# Reading a Binder Interface on a Calcium-Binding Protein, One Mutation at a Time

## The starting design and how it sits

The target is a calcium-binding protein from Cyanobacteriota, and the sequence shown may be only one domain of it. The binder is a 67-residue miniprotein. Structures and binding effects alike are computed here: they are presumably reasonable guesses from a model, and nothing has been measured.

Target sequence: MLTELQNRKLLKLFCMYDCDRDGFLVCKDFENIATKLAKVKNLGARSPKVLALKERFLQAWKSLLSGADSNSDKKISLQEWLTYYDDVLGNKDRYFKEVQSLMKLIFEVFDTNGDGQLCTEEWAELFQVYNVHPAYAPLAFEQLDMNGDGFLSKDEILVLIDDFFCGDDPTSVANSMFGPY

Starting binder sequence: SFENMSSEEKDEYIRRILDLFDEVDEDEDLDEEEAEERYWAIYELIYPLDDEDKERFFEMYAERIAQ

The two are predicted to dock like this:
């Protein structure tokens, strides 16, 4: 059963995908995010990395659709979205395969030099891709960057992601890692 | 079905998928949006493959693009 804090954060995530704000997610919403990720990092449309990224976003949509689309209309409501995450977050193997793996791939797209770290500017690019105003990114990043070195490592990001989805501490900095919620 | 194919038959099927990407690129009548829609239709053929077959597909794709 999702907590009230988890419901709030997942509503935020739903809005990050729902570009036209009509209260439903469709395949095109996932396609649009993947295309924007490729463009913001100047990746060529035929590069192997872009193929892997777009195929993985199609998988994410298909998993959501198969697990949540109870009326078979190819649209996912907020309630169906929350039902999907209630099931996924209650199963560690599904969480790692369906949620954490996608986040890791997105991190790898932004880590173009392969140093295992993201900077504030890359955080702002992520926000812009996900329809969050990039002006919020420095504030979110500053709270996440506990050692103050201007970077977030892969390991730090994965811990924050796990806390965002699975945590129930209203004071956690991870709650606002994708901006206001 | 794909999973019952020999390794050589699987490679031939994958080569046909790679050819579909090239056909989109060679179609001078497509604008960027139309080409993208065609690519997404091709991704539908890839997503059902199991992890081992996807690894083989991505390996062959990378080889094709490098040429």
């Amino acid at each position: 059963m999702l907590t009230e804090l988890q419901n709030r954060k997942l509503l935020k995530l739903f809005c990050m995908y729902d570009c036209d704000r009509d209260g439903f997610l469709v395949c095109k919403d996932f396609e649009n995010i993947a295309t924007k990720l490729a463009k913001v990092k100047n990746l060529g449309a035929r590069s192997p990395k872009v193929l892997a990224l777009k195929e993985r976003f199609l998988q994410a949509w298909k998993s959501l659709l198969s697990g949540a689309d109870s009326n078979s209309d190819k649209k996912i409501s907020l309630q169906e979205w929350l039902t999907y995450y209630d099931d996924v977050l209650g199963n560690k193997d599904r969480y790692f395969k369906e949620v954490q793996s996608l986040m890791k791939l997105i991190f790898e797209v932004f880590d173009t030099n392969g140093d295992g770290q993201l900077c504030t500017e890359e955080w702002a690019e992520l926000f812009q891709v996900y329809n969050v105003h990039p002006a919020y990114a420095p504030l979110a990043f500053e709270q996440l960057d506990m050692n103050g070195d201007g970077f977030l490592s892969k390991d730090e990001i994965l811990v924050l992601i796990d806390d965002f989805f699975c945590g129930d501490d209203p004071t956690s900095v991870a709650n606002s890692m994708f901006g206001p919620y | 079905s794909f999973e019952n194919m020999s390794s050589e038959e699987k490679d031939e099927y994958i080569r046909r998928i790679l050819d579909l990407f090239d056909e989109v690129d060679e179609d001078e009548d497509l604008d960027e949006e139309e080409a993208e829609e065609r690519y997404w239709a091709i991704y539908e053929l890839i997503y059902p493959l199991d992890d081992e077959d996807k690894e083989r597909f991505f390996e062959m794709y990378a080889e094709r693009i490098a040429q």

Three binder helices meet a target surface made of helical residues between E31 and K62 and a short loop, A45 to S47. In the middle of that surface lies target L51, which touches binder residues F21, Y43, F57, F58 and Y61. To one side is target R46, packed against by several binder side chains and paired with the binder acids D22 and D25. Elsewhere, binder W40 lies over target E31, A34 and K54, while binder Y47 covers target Q59 and K62. Binder E36, E44 and K54 add salt bridges to target K54, K62 and E55.

## Y43K

Binder Y43, in helix 2, packs on target L51 and K54. What happens if its ring is replaced by a lysine chain?

The predicted effect is strongly negative, so the starting design remains the best design so far. The model no longer places the binder with confidence, and no new contacts can be read. A likely reason is charge: lysine brings a positive group to a spot that borders target K54, also positive, and the greasy L51.

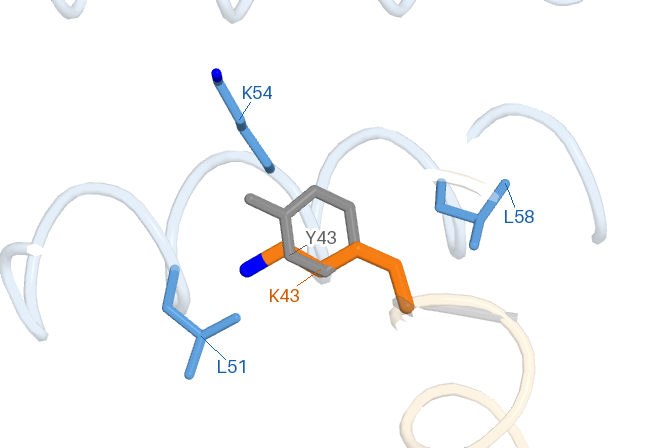
Close-up of Y43K laid onto the earlier design's pose, with the old side chain gray, the new one orange, and target residues L51, K54 and L58 blue. Dashes in these pictures mark polar contacts in a single prediction; the text follows the consensus of the predictions, so the two can differ.

## D22Q

Binder D22, in helix 1, forms a salt bridge with target R46. Can glutamine, polar but uncharged, stand in for it?

For this candidate the predicted effect is strongly negative, and the mutation is not kept. The modelled complex loses its confident arrangement. Glutamine cannot carry the negative charge that pairs with the arginine, which probably matters here.

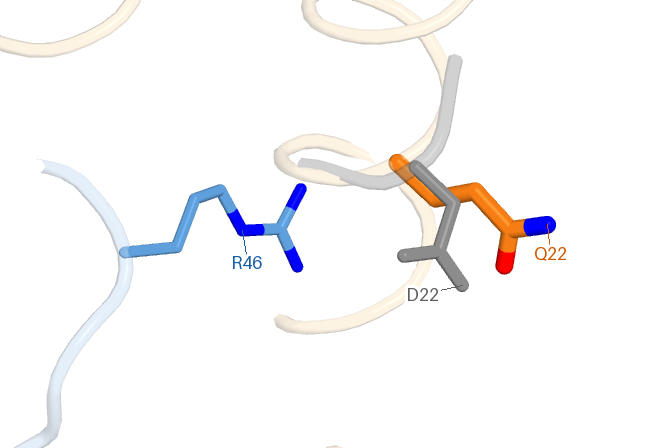
Close-up of D22Q, with target residue R46.

## Y47P

Binder Y47 sits in helix 2 and packs on target Q59 and K62. How does the design respond to proline there?

Again the predicted effect is strongly negative, and the best design so far is unchanged. No reliable placement of the binder emerges. Proline removes the aromatic ring and also fits poorly within helices, so either loss could contribute; this candidate cannot separate them.

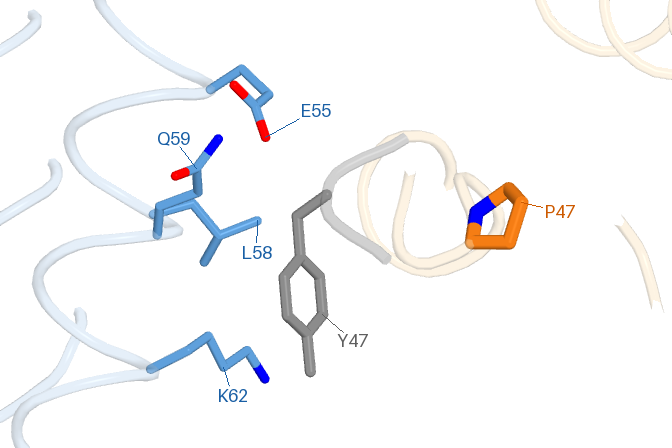
Close-up of Y47P laid onto the earlier design's pose, with target residues E55, L58, Q59 and K62.

## I65D

Near the end of helix 3, binder I65 packs on target R46. Would an aspartate, opposite in charge to that arginine, serve better?

It would not, by this prediction: the effect is strongly negative, and I65 stays. The new D65 makes only faint contact with target R46 and P48, and no salt bridge appears. The swap gives up an apolar side chain without gaining the ion pair one might hope for.

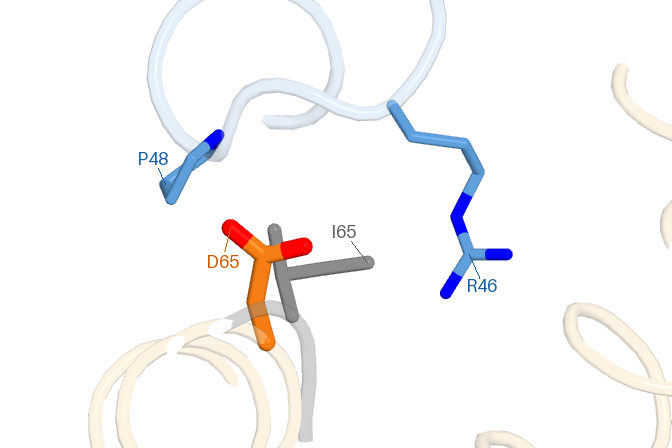
Close-up of I65D, with target residues R46 and P48.

## Y43D

Back at position 43, the mutation now places a negative charge beside target K54. Does matching the lysine's charge rescue the site?

The predicted effect is strongly negative, and Y43 is retained. D43 does form a salt bridge with target K54, but its packing on L51 is gone and the binder adopts a different pose. The inference is that one ion pair does not make up for the lost apolar contact.

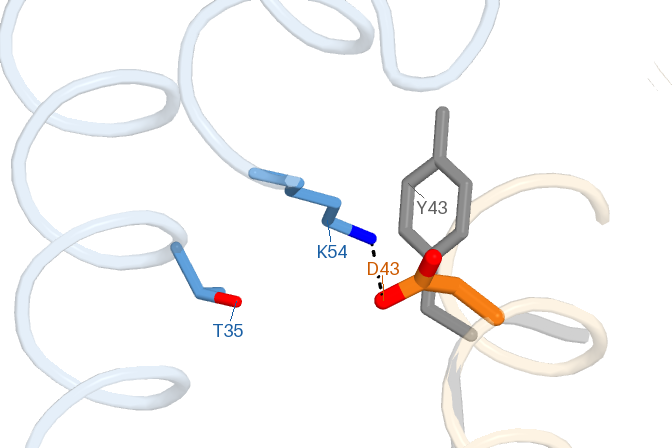
Close-up of Y43D, with the old binder laid onto the new pose and target residues T35 and K54.

## F58Y

Binder F58, in helix 3, packs on target L51 and A52. What does adding a hydroxyl to this ring do?

The predicted effect is positive, and F58Y is carried forward in the new best design so far. Y58 keeps the packing on target L51 and A52 and adds a hydrogen bond to target E55. Binder Y47 also comes to pack on E55. A plausible reading is that tyrosine preserves the aromatic contact while giving the nearby acid a polar partner.

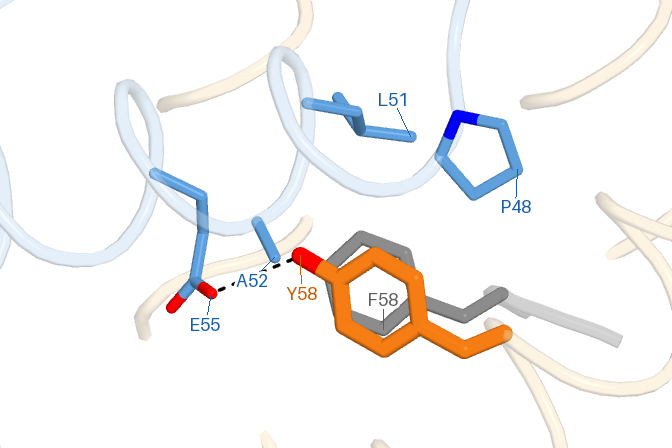
Close-up of F58Y, with target residues P48, L51, A52 and E55.

## W40Q

Binder W40, in helix 2, spreads over target E31, A34 and K54. Could the smaller, polar glutamine cover the same patch?

The prediction says no, with a strongly negative effect, and W40 stays in place. The model gives no trustworthy pose, so the fate of each contact is unknown. Glutamine lacks the broad aromatic surface that touches all three target residues, which is the simplest explanation.

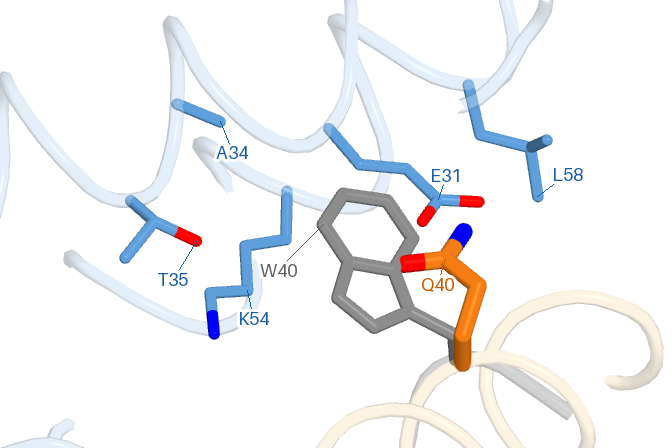
Close-up of W40Q, with target residues E31, A34, T35, K54 and L58.

## Y58V

The tyrosine now at binder position 58 packs on target L51 and A52 and hydrogen-bonds to E55. Is a small apolar side chain enough here?

The predicted effect is strongly negative, so Y58 is kept. Confidence in the binder's placement disappears. Valine is apolar, but it has neither the ring's reach nor a group that can hydrogen-bond to target E55; its smaller size may be the heavier loss, since phenylalanine is tolerated at this position.

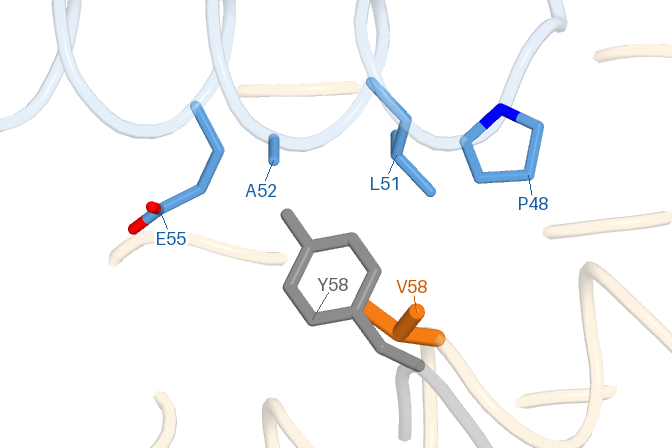
Close-up of Y58V, with target residues P48, L51, A52 and E55.

## D25H

Binder D25, in helix 1, both packs on target R46 and forms a salt bridge with it. What if histidine takes its place?

This mutation has a strongly negative predicted effect and is set aside. H25 still packs on R46, but the salt bridge is lost. Binder F21 and Y39 also lose their packing on R46, and Y47 loses E55, while I65 gains contact with R46. Losing the negative charge opposite the arginine is a reasonable suspect.

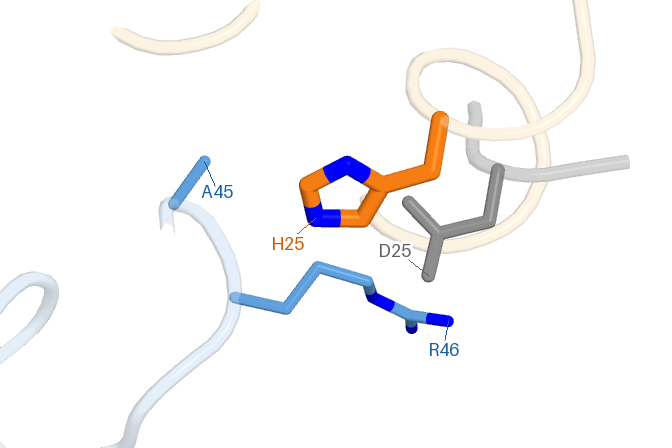
Close-up of D25H, with target residues A45 and R46.

## Y43K, now alongside Y58

The lysine mutation at binder position 43 returns, this time in a design that carries Y58. Does the changed neighborhood make it acceptable?

The predicted effect is strongly negative once more, and Y43 remains. As before, the model finds no dependable pose. The outcome fits the earlier inference that a positive charge is poorly suited to a place beside target K54 and L51.

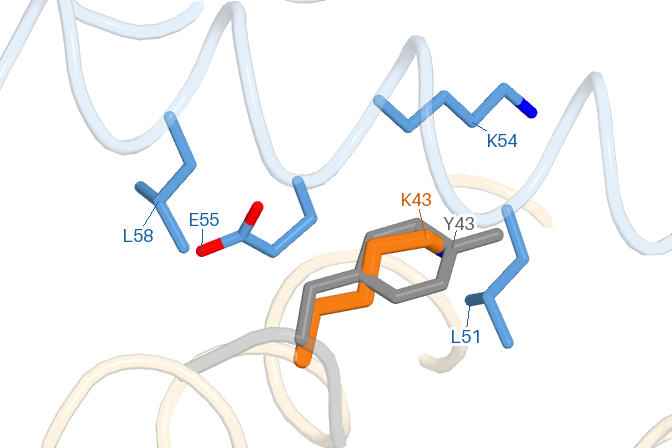
Close-up of Y43K in the Y58 design, with target residues L51, K54, E55 and L58.

## Y43I

Isoleucine at binder position 43 is uncharged and apolar, but has no ring. How does it compare with tyrosine?

Here the predicted effect is positive, and Y43I joins F58Y in the best design so far. I43 keeps the packing on target L51 and K54 and adds E55. Nearby, binder I46 gains packing on L51, and I65 gains packing on R46. Of the side chains tried here, the two that work both pack on L51, suggesting that apolar contact matters more than an aromatic ring.

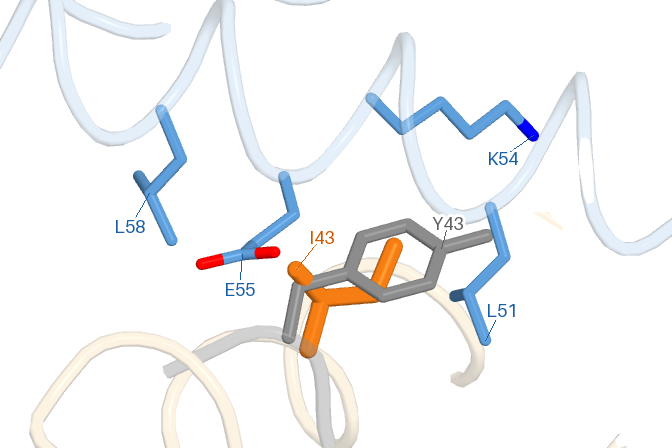
Close-up of Y43I, with target residues L51, K54, E55 and L58.

## Y61Q

Binder Y61, in helix 3, hydrogen-bonds to target R46, at both its side chain and its backbone, and packs on R46, P48 and L51. Can glutamine do the job with its polar group alone?

The predicted effect is negative, though less severely than for many other candidates, and Y61 stays. Q61 retains both hydrogen bonds but none of the packing. Elsewhere, binder D25 and Y39 stop packing on R46 and I46 loses L51, while W40 gains a hydrogen bond to target T35. The missing aromatic surface probably explains much of the decline.

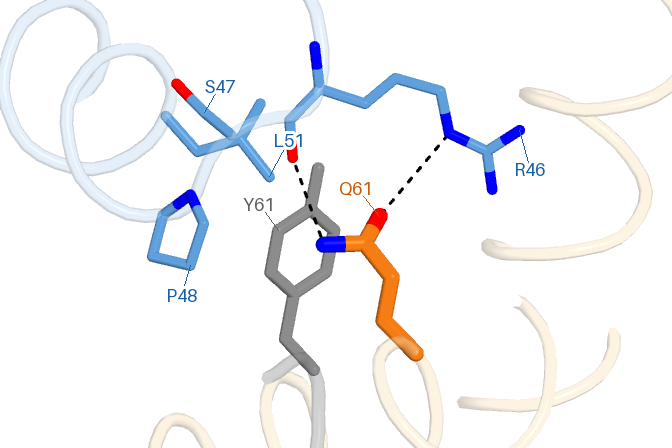
Close-up of Y61Q, with target residues R46, S47, P48 and L51.

## F21L

Binder F21, in helix 1, packs on both target R46 and L51. Is leucine, still apolar but without a ring, a fair substitute?

It is not, according to the prediction: the effect is strongly negative, and F21 is retained. L21 holds on to target L51 but loses R46. Binder Y58 also loses its hydrogen bond to E55, and I65 its packing on R46. The aromatic ring seems to be what lets this position serve both target residues.

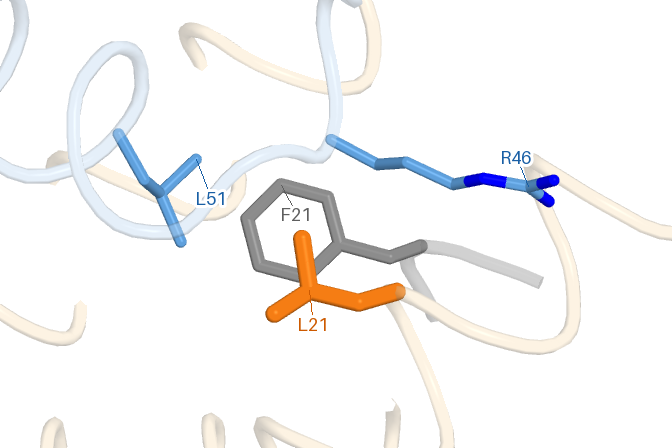
Close-up of F21L, with target residues R46 and L51.

## W40K

Binder W40 still covers target E31, A34 and K54. Does a lysine, able to pair with the acid E31, offer a good trade?

The predicted effect is strongly negative, and the tryptophan remains. K40 does form a salt bridge with target E31, yet its packing on A34 and K54 is lost, as is the hydrogen bond from Y58 to E55. As with glutamine, the likely shortfall is broad aromatic coverage.

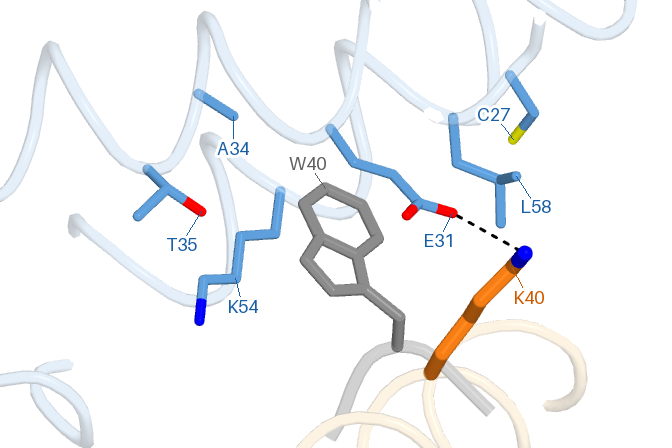
Close-up of W40K, with target residues C27, E31, A34, T35, K54 and L58.

## A62E

Binder A62, in helix 3, has only slight contact with target P48. What does a longer, charged side chain add?

The predicted effect is roughly neutral, so the mutation is not carried forward. E62 packs on P48, but binder I65 loses its packing on R46. The gain and the loss may offset each other.

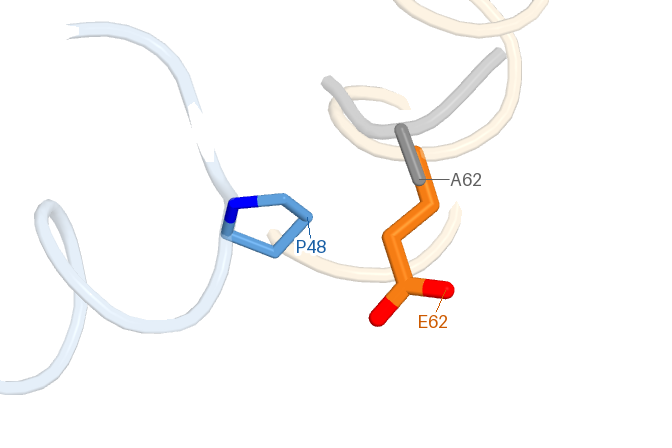
Close-up of A62E, with target residue P48.

## I65L

Binder I65 packs on target R46. Does leucine, an apolar side chain of the same size but different shape, change anything?

The predicted effect is close to nil, and I65 is kept. L65 still packs on R46 and also reaches P48, but that extra contact brings no clear predicted benefit. Together with I65D, this suggests that the position asks for an apolar side chain more than for one exact shape.

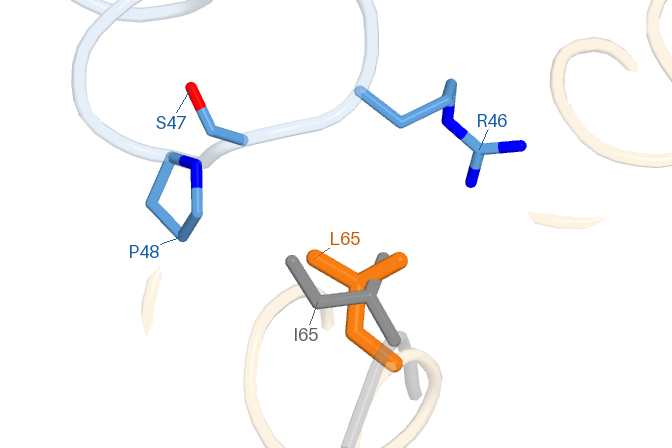
Close-up of I65L, with target residues R46, S47 and P48.

## The overall best design

The overall best design carries two mutations, F58Y and Y43I, and its predicted effect relative to the start is positive.

Final binder sequence: SFENMSSEEKDEYIRRILDLFDEVDEDEDLDEEEAEERYWAIIELIYPLDDEDKERFYEMYAERIAQ

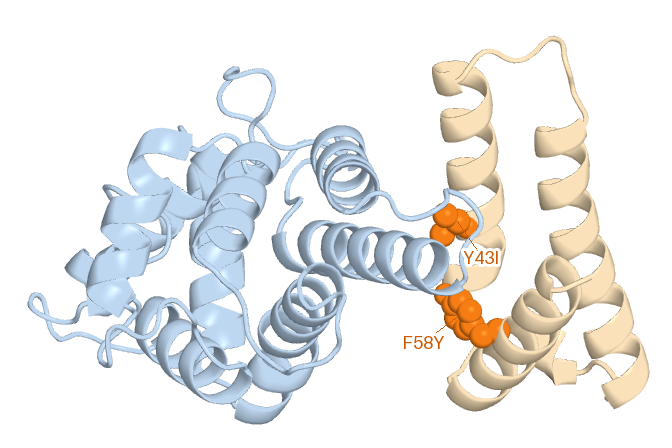
The whole final complex, with the target pale blue, the binder pale orange, and the side chains that differ from the start as orange spheres.

## What this target wants from a binder

The predictions favor an apolar and aromatic core around target L51. Binder position 43 does best with isoleucine, accepts tyrosine, and should avoid charge of either sign. Position 58 favors tyrosine, which combines packing with a hydrogen bond to target E55; phenylalanine is serviceable, and valine is not.

Target R46 calls for a mixed surround. Acids at binder positions 22 and 25 supply negative charge, and the neutral or histidine replacements tried there fare badly. Aromatic residues at 21 and 61 add packing that leucine and glutamine, respectively, do not reproduce. Position 65 suits isoleucine or leucine, but not aspartate.

Over target E31, A34 and K54, tryptophan at binder position 40 is favored, and a polar or charged replacement is best avoided even when it gains a salt bridge. Tyrosine at 47 is worth keeping, and proline should stay out of that helix, though one mutation cannot say whether the ring or the helix matters more. Position 62 looks permissive, at least to alanine and glutamate.

The broader lesson is to build packing first and add polar contacts that leave it intact. Here, a new salt bridge gained at the cost of packing is never predicted to pay.